Antibody Fv variants against L-rhamnose mutarotase

The target was bacterial L-rhamnose mutarotase: MKQAFVMQLKPGCEAQYRQRHDEIWPDLVVLLKDYGIADYHIYLQPQTLQLFAHCSVPDNFDGAALKQEAVMQRWWHSMSPLMATLPGSHEPLSIPLQPMFCLE

The starting Fv, with its heavy chain (HC) and light chain (LC) each numbered sequentially, was: VH: EVQLLESGPGLVKPSQTLSLTCTVSGGSISSSSLAWSWIRQHPGKGLEWIGYITFAGRTLYNPSLKSRVAMSVDTSKNQFSLTLSSVTAADTAVYYCARLNRKTDTFDIWGQGTLVTVSS VL: DIQMTQSPSSLSASVGDRVTIACRASQSILNWVNWYQQKPGKAPKLLIYAADKLQSGVPSRFSGSGSGTDFTLTISSVRPEDFATYFCQQSFGVPYTFGQGTKVDIK

Modelled complex:
Amino acid sequence: MKQAFVMQLKPGCEAQYRQRHDEIWPDLVVLLKDYGIADYHIYLQPQTLQLFAHCSVPDNFDGAALKQEAVMQRWWHSMSPLMATLPGSHEPLSIPLQPMFCLE
Amino acid sequence: EVQLLESGPGLVKPSQTLSLTCTVSGGSISSSSLAWSWIRQHPGKGLEWIGYITFAGRTLYNPSLKSRVAMSVDTSKNQFSLTLSSVTAADTAVYYCARLNRKTDTFDIWGQGTLVTVSS
Amino acid sequence: DIQMTQSPSSLSASVGDRVTIACRASQSILNWVNWYQQKPGKAPKLLIYAADKLQSGVPSRFSGSGSGTDFTLTISSVRPEDFATYFCQQSFGVPYTFGQGTKVDIK
Repeated sequence: MKQAFVMQLKPGCEAQYRQRHDEIWPDLVVLLKDYGIADYHIYLQPQTLQLFAHCSVPDNFDGAALKQEAVMQRWWHSMSPLMATLPGSHEPLSIPLQPMFCLE
Repeated sequence: EVQLLESGPGLVKPSQTLSLTCTVSGGSISSSSLAWSWIRQHPGKGLEWIGYITFAGRTLYNPSLKSRVAMSVDTSKNQFSLTLSSVTAADTAVYYCARLNRKTDTFDIWGQGTLVTVSS
Repeated sequence: DIQMTQSPSSLSASVGDRVTIACRASQSILNWVNWYQQKPGKAPKLLIYAADKLQSGVPSRFSGSGSGTDFTLTISSVRPEDFATYFCQQSFGVPYTFGQGTKVDIK
């Protein structure tokens, strides 16, 4: 199952955001793969600083449980100074994207 | 109630391979929110995290031991195992298996520990 | 690797005393610190996680505080069963690392 969403980077944080993902924590990678997340790509629109992401998840994907994992919360806390977050949270503000076309 | 129990030889000769198994009872090893760890305690010293394995077989090792350590999981036996190759006297320690609760980042359940002595 | 340094290495206390144990991280680890109690011949037991959260079943006389690099475990009124060794542990990054321990002895 495909998911796509958009997030918002703060001004001046482009290089640091890229560096943090280049140095992604090994235990976060293990966690995401255990939840079945695959083909995870993030793209930056450099004028608006929007971060466009998509990935594949299994049909039984438990996104709510993933959000409760300490590694996920710790990663969000560490990234929260660089990007927009949900009110009262370190979770990135994320807007789901509607699928419009798939070429097989 | 979930319990962990270490098993394996208590005496290992230098240059040989140390091999331990942890048996999990009272709960399933198969959970994406848990990881299964080995932690050792040297005589008169603190604790050293060796690594963990997940039920899917994904591993993460302490870089200080990575070249010598391997872990495996057998979900059908509800067990996970440690091997440490090329041991020396510096590997003498009490070895614990422990459950890493990934929701809290805690080692919340420990085995009783087993002493492994490396000696001729 | 993130080093965790405890102080003091040992202390003596009488029943009813307030005991404080310090732990310093070699870099900021936010609030990702756990505390464990270990009695002789036994495995460590989790007391505190996320710097200040009490593990289920742990007496309320145990408390944790701190953030960043400096953390404290407090026993408000020591009981006979609290004479043990205490370890801090950072869960911010791999490899997970422990402090060297603080032994709390009866005076």

All structures and outcomes here were predicted, and none came from measurement.

The first variant changed L to F at HC position 60, in CDR-H2, where leucine lay against target P26 and D27. Were the binder to take on this replacement, the predicted result would be a large loss of binding. No reliable complex emerged, possibly because the ring did not fit where leucine had.

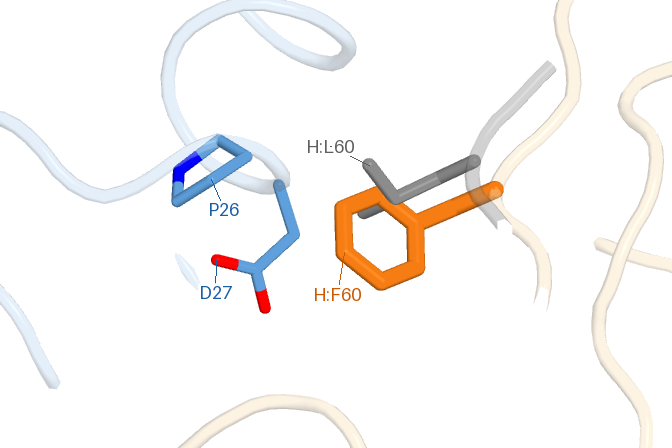
L to F at HC position 60, with the old side chain gray, the new one orange, and target P26 and D27 blue. Each close-up shows one of several predicted models, with close polar atoms joined by dashes; only those that persist from model to model count as bonds in the text.

R to P at HC position 102, in CDR-H3, replaced an arginine that touched target L31, formed a salt bridge with D34 and shared a backbone hydrogen bond with A70. The modelled interface was much less stable, with no dependable pose. Proline cannot supply the salt bridge and may also have distorted the loop.

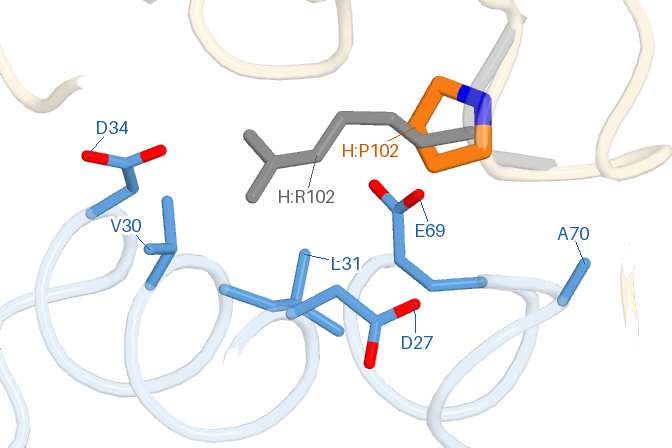
R to P at HC position 102, overlaid on the earlier pose near target L31, D34 and A70.

L to P at LC position 30 altered a CDR-L1 residue resting on target H77. Afterward, predicted affinity was about the same, and the starting design was retained. Proline also reached H77, suggesting that this contact did not require leucine.

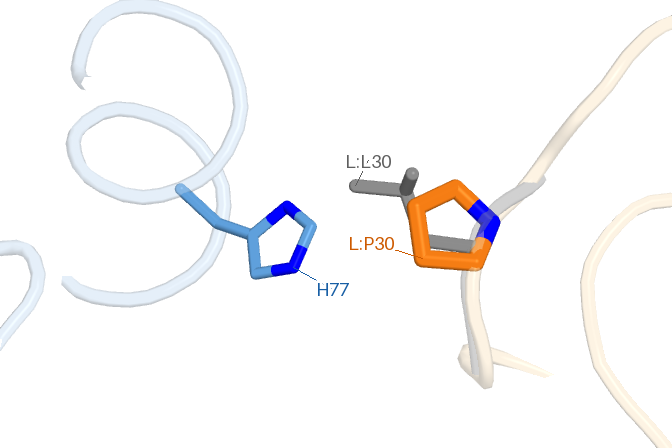
L to P at LC position 30, beside target H77.

F to N at LC position 92, in CDR-L3, replaced a residue that lay against target R74 and hydrogen-bonded to it through the backbone. Predicted recognition was far better, making this the best design so far. The backbone bond survived, while the packing disappeared, as did a hydrogen bond from LC Y96 to target D27. These losses did not explain the gain, though a small polar residue may have suited the site better.

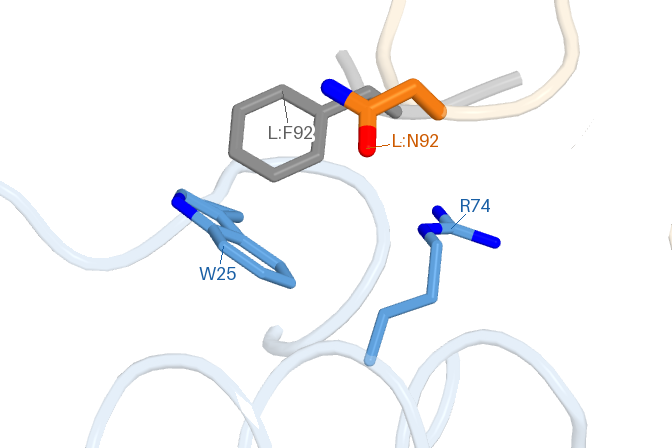
F to N at LC position 92, near target W25 and R74.

The next variant combined L to W at HC position 60 with K to M at HC position 103, in CDR-H3. Leucine had touched target P26 and D27, and lysine had hydrogen-bonded to the target A65 backbone. The pair sharply reduced predicted affinity, leaving no trustworthy pose. Bulk at position 60 was again a possible cause, but the lost lysine bond could also have mattered.

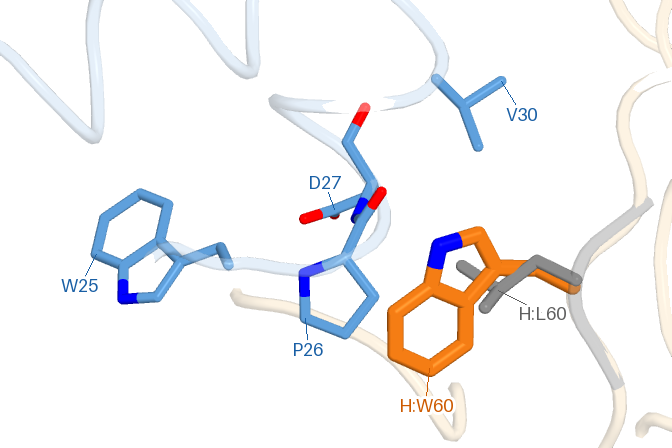
L to W at HC position 60, overlaid on the earlier pose near target W25, P26, D27 and V30.

K to R at HC position 103 came with L to I at LC position 30, changing the residues that met the target's A65 backbone and H77, respectively. The pair was computed to be roughly affinity-neutral and was not kept. Isoleucine still touched H77, while arginine lay against target Q68 and formed a salt bridge with E69. These contacts may merely have offset the lost A65 bond.

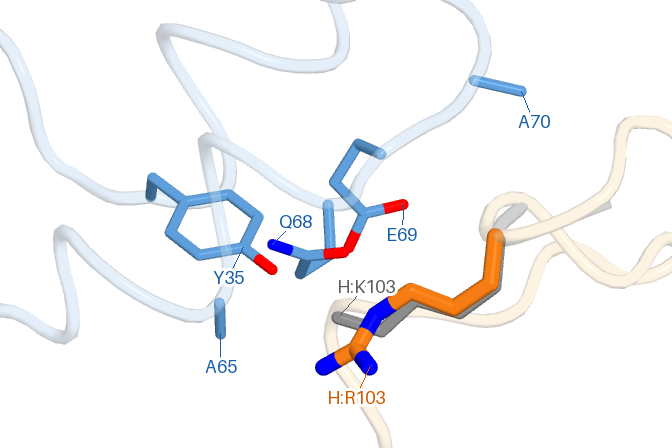
K to R at HC position 103, near target A65, Q68 and E69.

L to V at HC position 60 and R to Y at HC position 102 replaced the leucine on target P26 and D27 and the arginine engaging target L31, D34 and A70. Were the binder to adopt both, a large loss of binding would be expected. The Fv could not be placed reliably. Tyrosine lacks the charge to pair with D34, and valine may have been too short, but their effects were not separated.

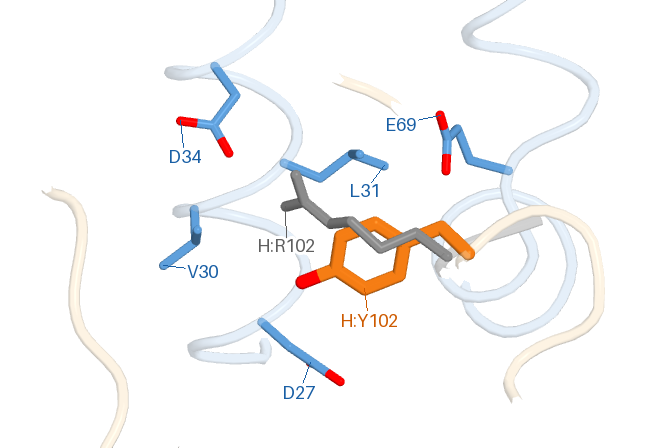
R to Y at HC position 102, overlaid on the earlier pose near target L31 and D34.

R to A at HC position 102 was paired with D to S at HC position 105. These CDR-H3 residues had formed salt bridges with target D34 and R74, respectively, and both had contacted A70. The interface was predicted to be far less stable, and no convincing arrangement was found. Removing both charge pairs probably left the loop poorly anchored.

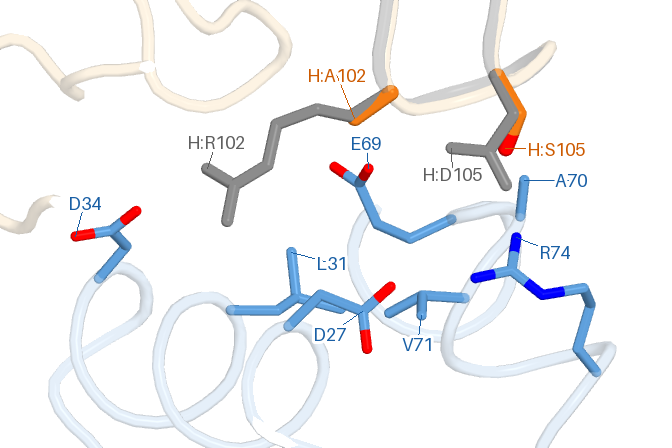
R to A at HC position 102 and D to S at HC position 105, overlaid on the earlier pose near target D34, A70 and R74.

K to R at HC position 103 returned alongside V to T at LC position 94, in CDR-L3. Lysine had bonded to the target A65 backbone, and valine had touched target D27. After these replacements, predicted affinity was higher, and this became the best design so far. Arginine lay against target Q68 and E69, with a hydrogen bond to the former and a salt bridge to the latter. Threonine still touched D27 and may have suited that acidic neighbor better, though it was never tried alone.

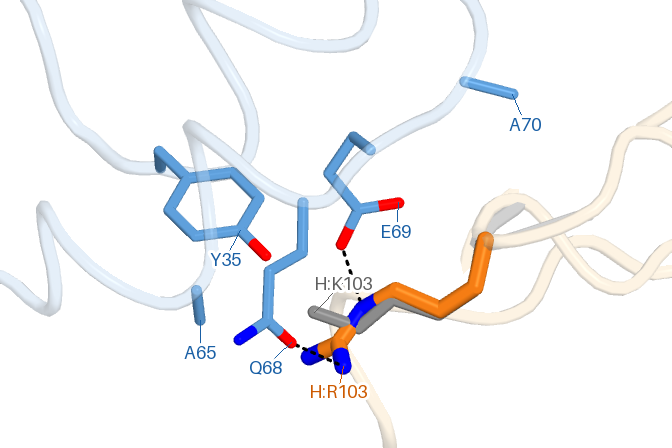
K to R at HC position 103, with target A65, Q68 and E69.

S to E at HC position 32, in CDR-H1, accompanied N to Y at LC position 92. Serine had touched target Y35, and the asparagine backbone had bonded to target R74. In this variant, predicted recognition was poorer. Both contacts persisted and tyrosine reached target W25, but HC R103 lost its hydrogen bond to target Q68. Restoring a ring at position 92, or adding negative charge near target D34, may have been unfavorable.

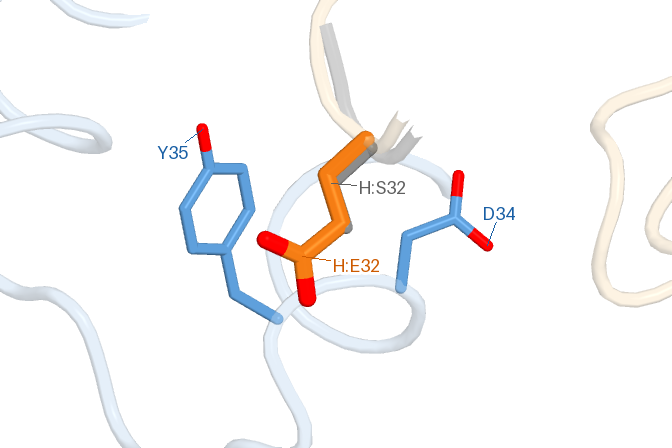
S to E at HC position 32, near target D34 and Y35.

R to N at HC position 58, in CDR-H2, was combined with S to A at LC position 91, in CDR-L3. Arginine had touched target K33 and formed a salt bridge with D34, while the serine backbone had bonded to target R74. The replacements enhanced predicted affinity and were carried forward. Asparagine hydrogen-bonded to D34, alanine kept the backbone bond, and HC S33 gained a hydrogen bond to target E69. Removing positive charge beside K33 may have helped.

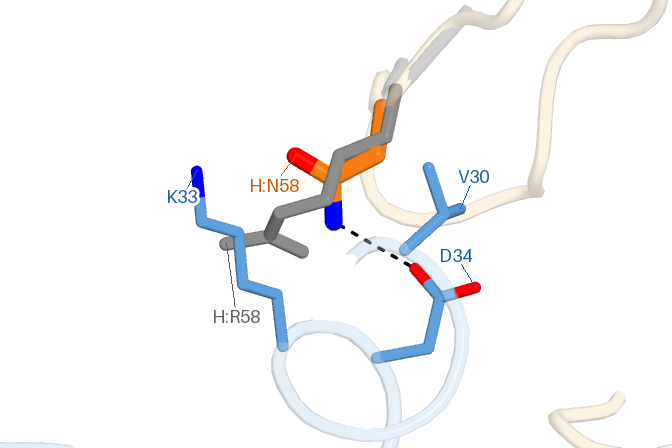
R to N at HC position 58, near target V30, K33 and D34.

Y to H at HC position 52 and A to Q at LC position 91 changed a CDR-H2 ring resting on target V30 and a residue whose backbone bonded to target R74. The combination was computed to be affinity-reducing. Glutamine kept the bond, but histidine only grazed V30, and HC R102 lost its packing against target L31. Poorer coverage of this hydrophobic patch was a likely reason.

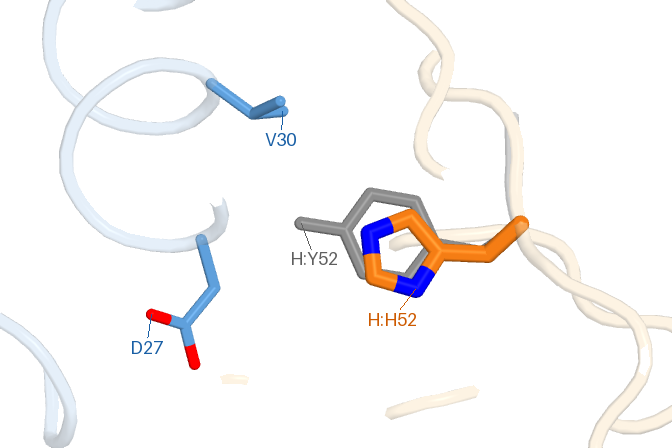
Y to H at HC position 52, near target D27 and V30.

R to N at HC position 103 came with N to D at LC position 92. Arginine had engaged target Q68 and E69, and the asparagine backbone had bonded to target R74. Adopting both would bring a large predicted loss of binding. The backbone bond held, but HC N103 scarcely reached the target. HC R102 gained a salt bridge with E69 but left target L31, while HC S32 and S33 lost their contacts with target Y35 and E69. The long arginine may have been steadying these neighboring contacts.

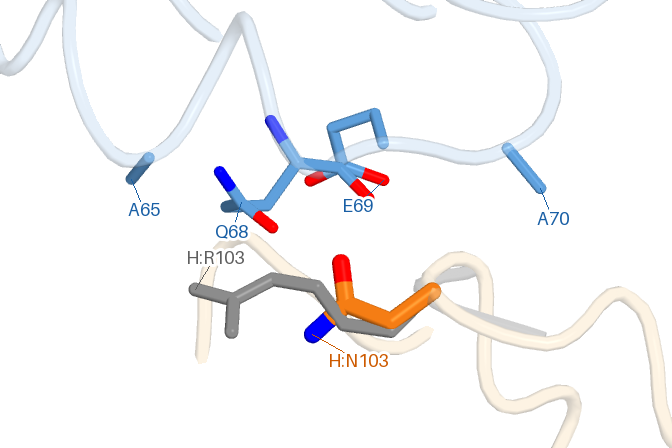
R to N at HC position 103, near target Q68, E69 and A70.

Y to W at HC position 52 and N to K at LC position 92 replaced residues contacting target V30 and R74, respectively. The modelled interface was much less stable. Tryptophan touched target D27 as well as V30, and lysine kept the backbone bond, so the contacts offered no clear explanation. Crowding by tryptophan or repulsion between lysine and R74 was possible.

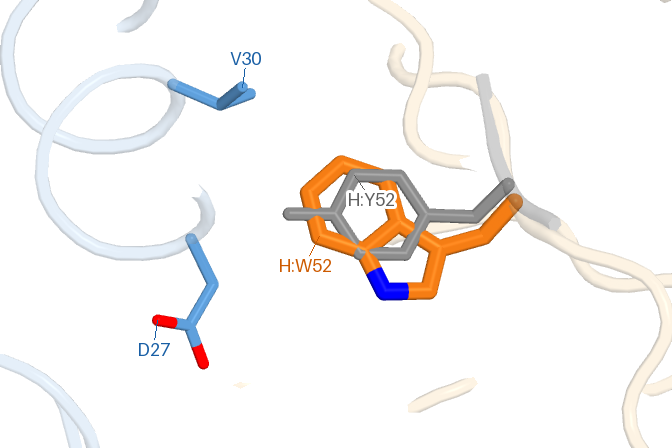
Y to W at HC position 52, near target D27 and V30.

S to N at HC position 33, in CDR-H1, was paired with L to N at HC position 60. Serine had hydrogen-bonded to target E69, and leucine had rested on target P26 and D27. Afterward, predicted affinity was lower. Both asparagines made only glancing contact, and although HC N58 now touched target V30, HC R102 left target L31. The lost bond and looser packing probably both contributed.

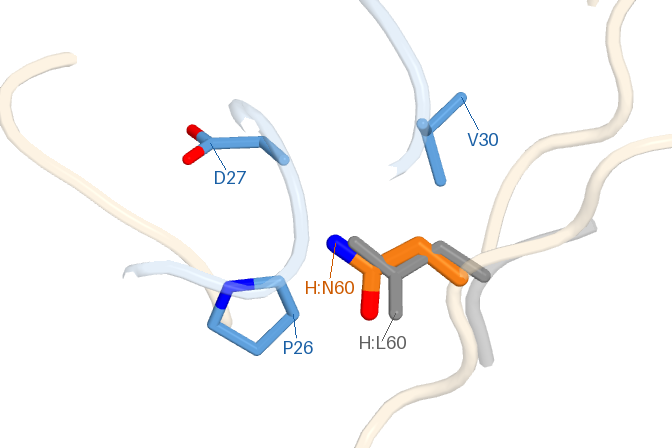
L to N at HC position 60, near target P26, D27 and V30.

S to V at HC position 32 accompanied A to K at HC position 56, in CDR-H2. Serine had lain against target Y35, while alanine had hardly reached target D34. Predicted recognition was better, and both replacements were kept. Valine offered Y35 a nonpolar surface, and lysine lay along D34 and hydrogen-bonded to its backbone. Either could have accounted for the gain.

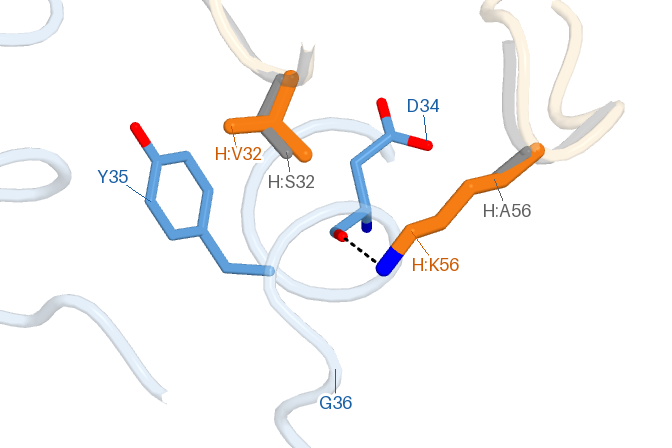
S to V at HC position 32 and A to K at HC position 56, near target D34, Y35 and G36.

This variant was the best overall, with far better predicted binding than the start. It carried the new residues HC V32, K56, N58 and R103 and LC A91, N92 and T94: VH: EVQLLESGPGLVKPSQTLSLTCTVSGGSISSVSLAWSWIRQHPGKGLEWIGYITFKGNTLYNPSLKSRVAMSVDTSKNQFSLTLSSVTAADTAVYYCARLNRRTDTFDIWGQGTLVTVSS VL: DIQMTQSPSSLSASVGDRVTIACRASQSILNWVNWYQQKPGKAPKLLIYAADKLQSGVPSRFSGSGSGTDFTLTISSVRPEDFATYFCQQANGTPYTFGQGTKVDIK

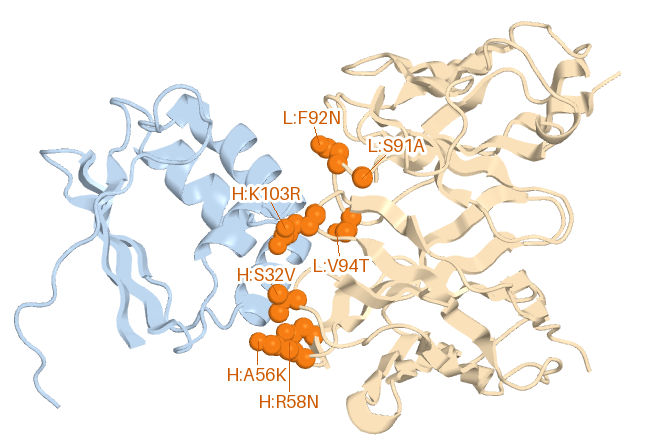
The final complex, with the target pale blue, the binder pale orange and side chains differing from the start as orange spheres.

Overall, the predictions favored a binder that complemented the target's charges, with HC R102 against D34, HC R103 against E69 and HC D105 against R74. Hydrogen bonds supported these pairs, from HC T54, K56 and N58 to D34, from HC S33 to E69, and from the backbones of small residues at LC positions 91 and 92 to R74. The favored packing placed HC L60 on target P26 and D27, HC Y52 on V30 and HC V32 on Y35, while LC position 30 appeared to accept several nonpolar residues. Although most replacements were tested in pairs, the predictions argued against replacing HC Y52, L60 or R102, shortening HC R103, or putting an aromatic or charged side chain at LC position 92.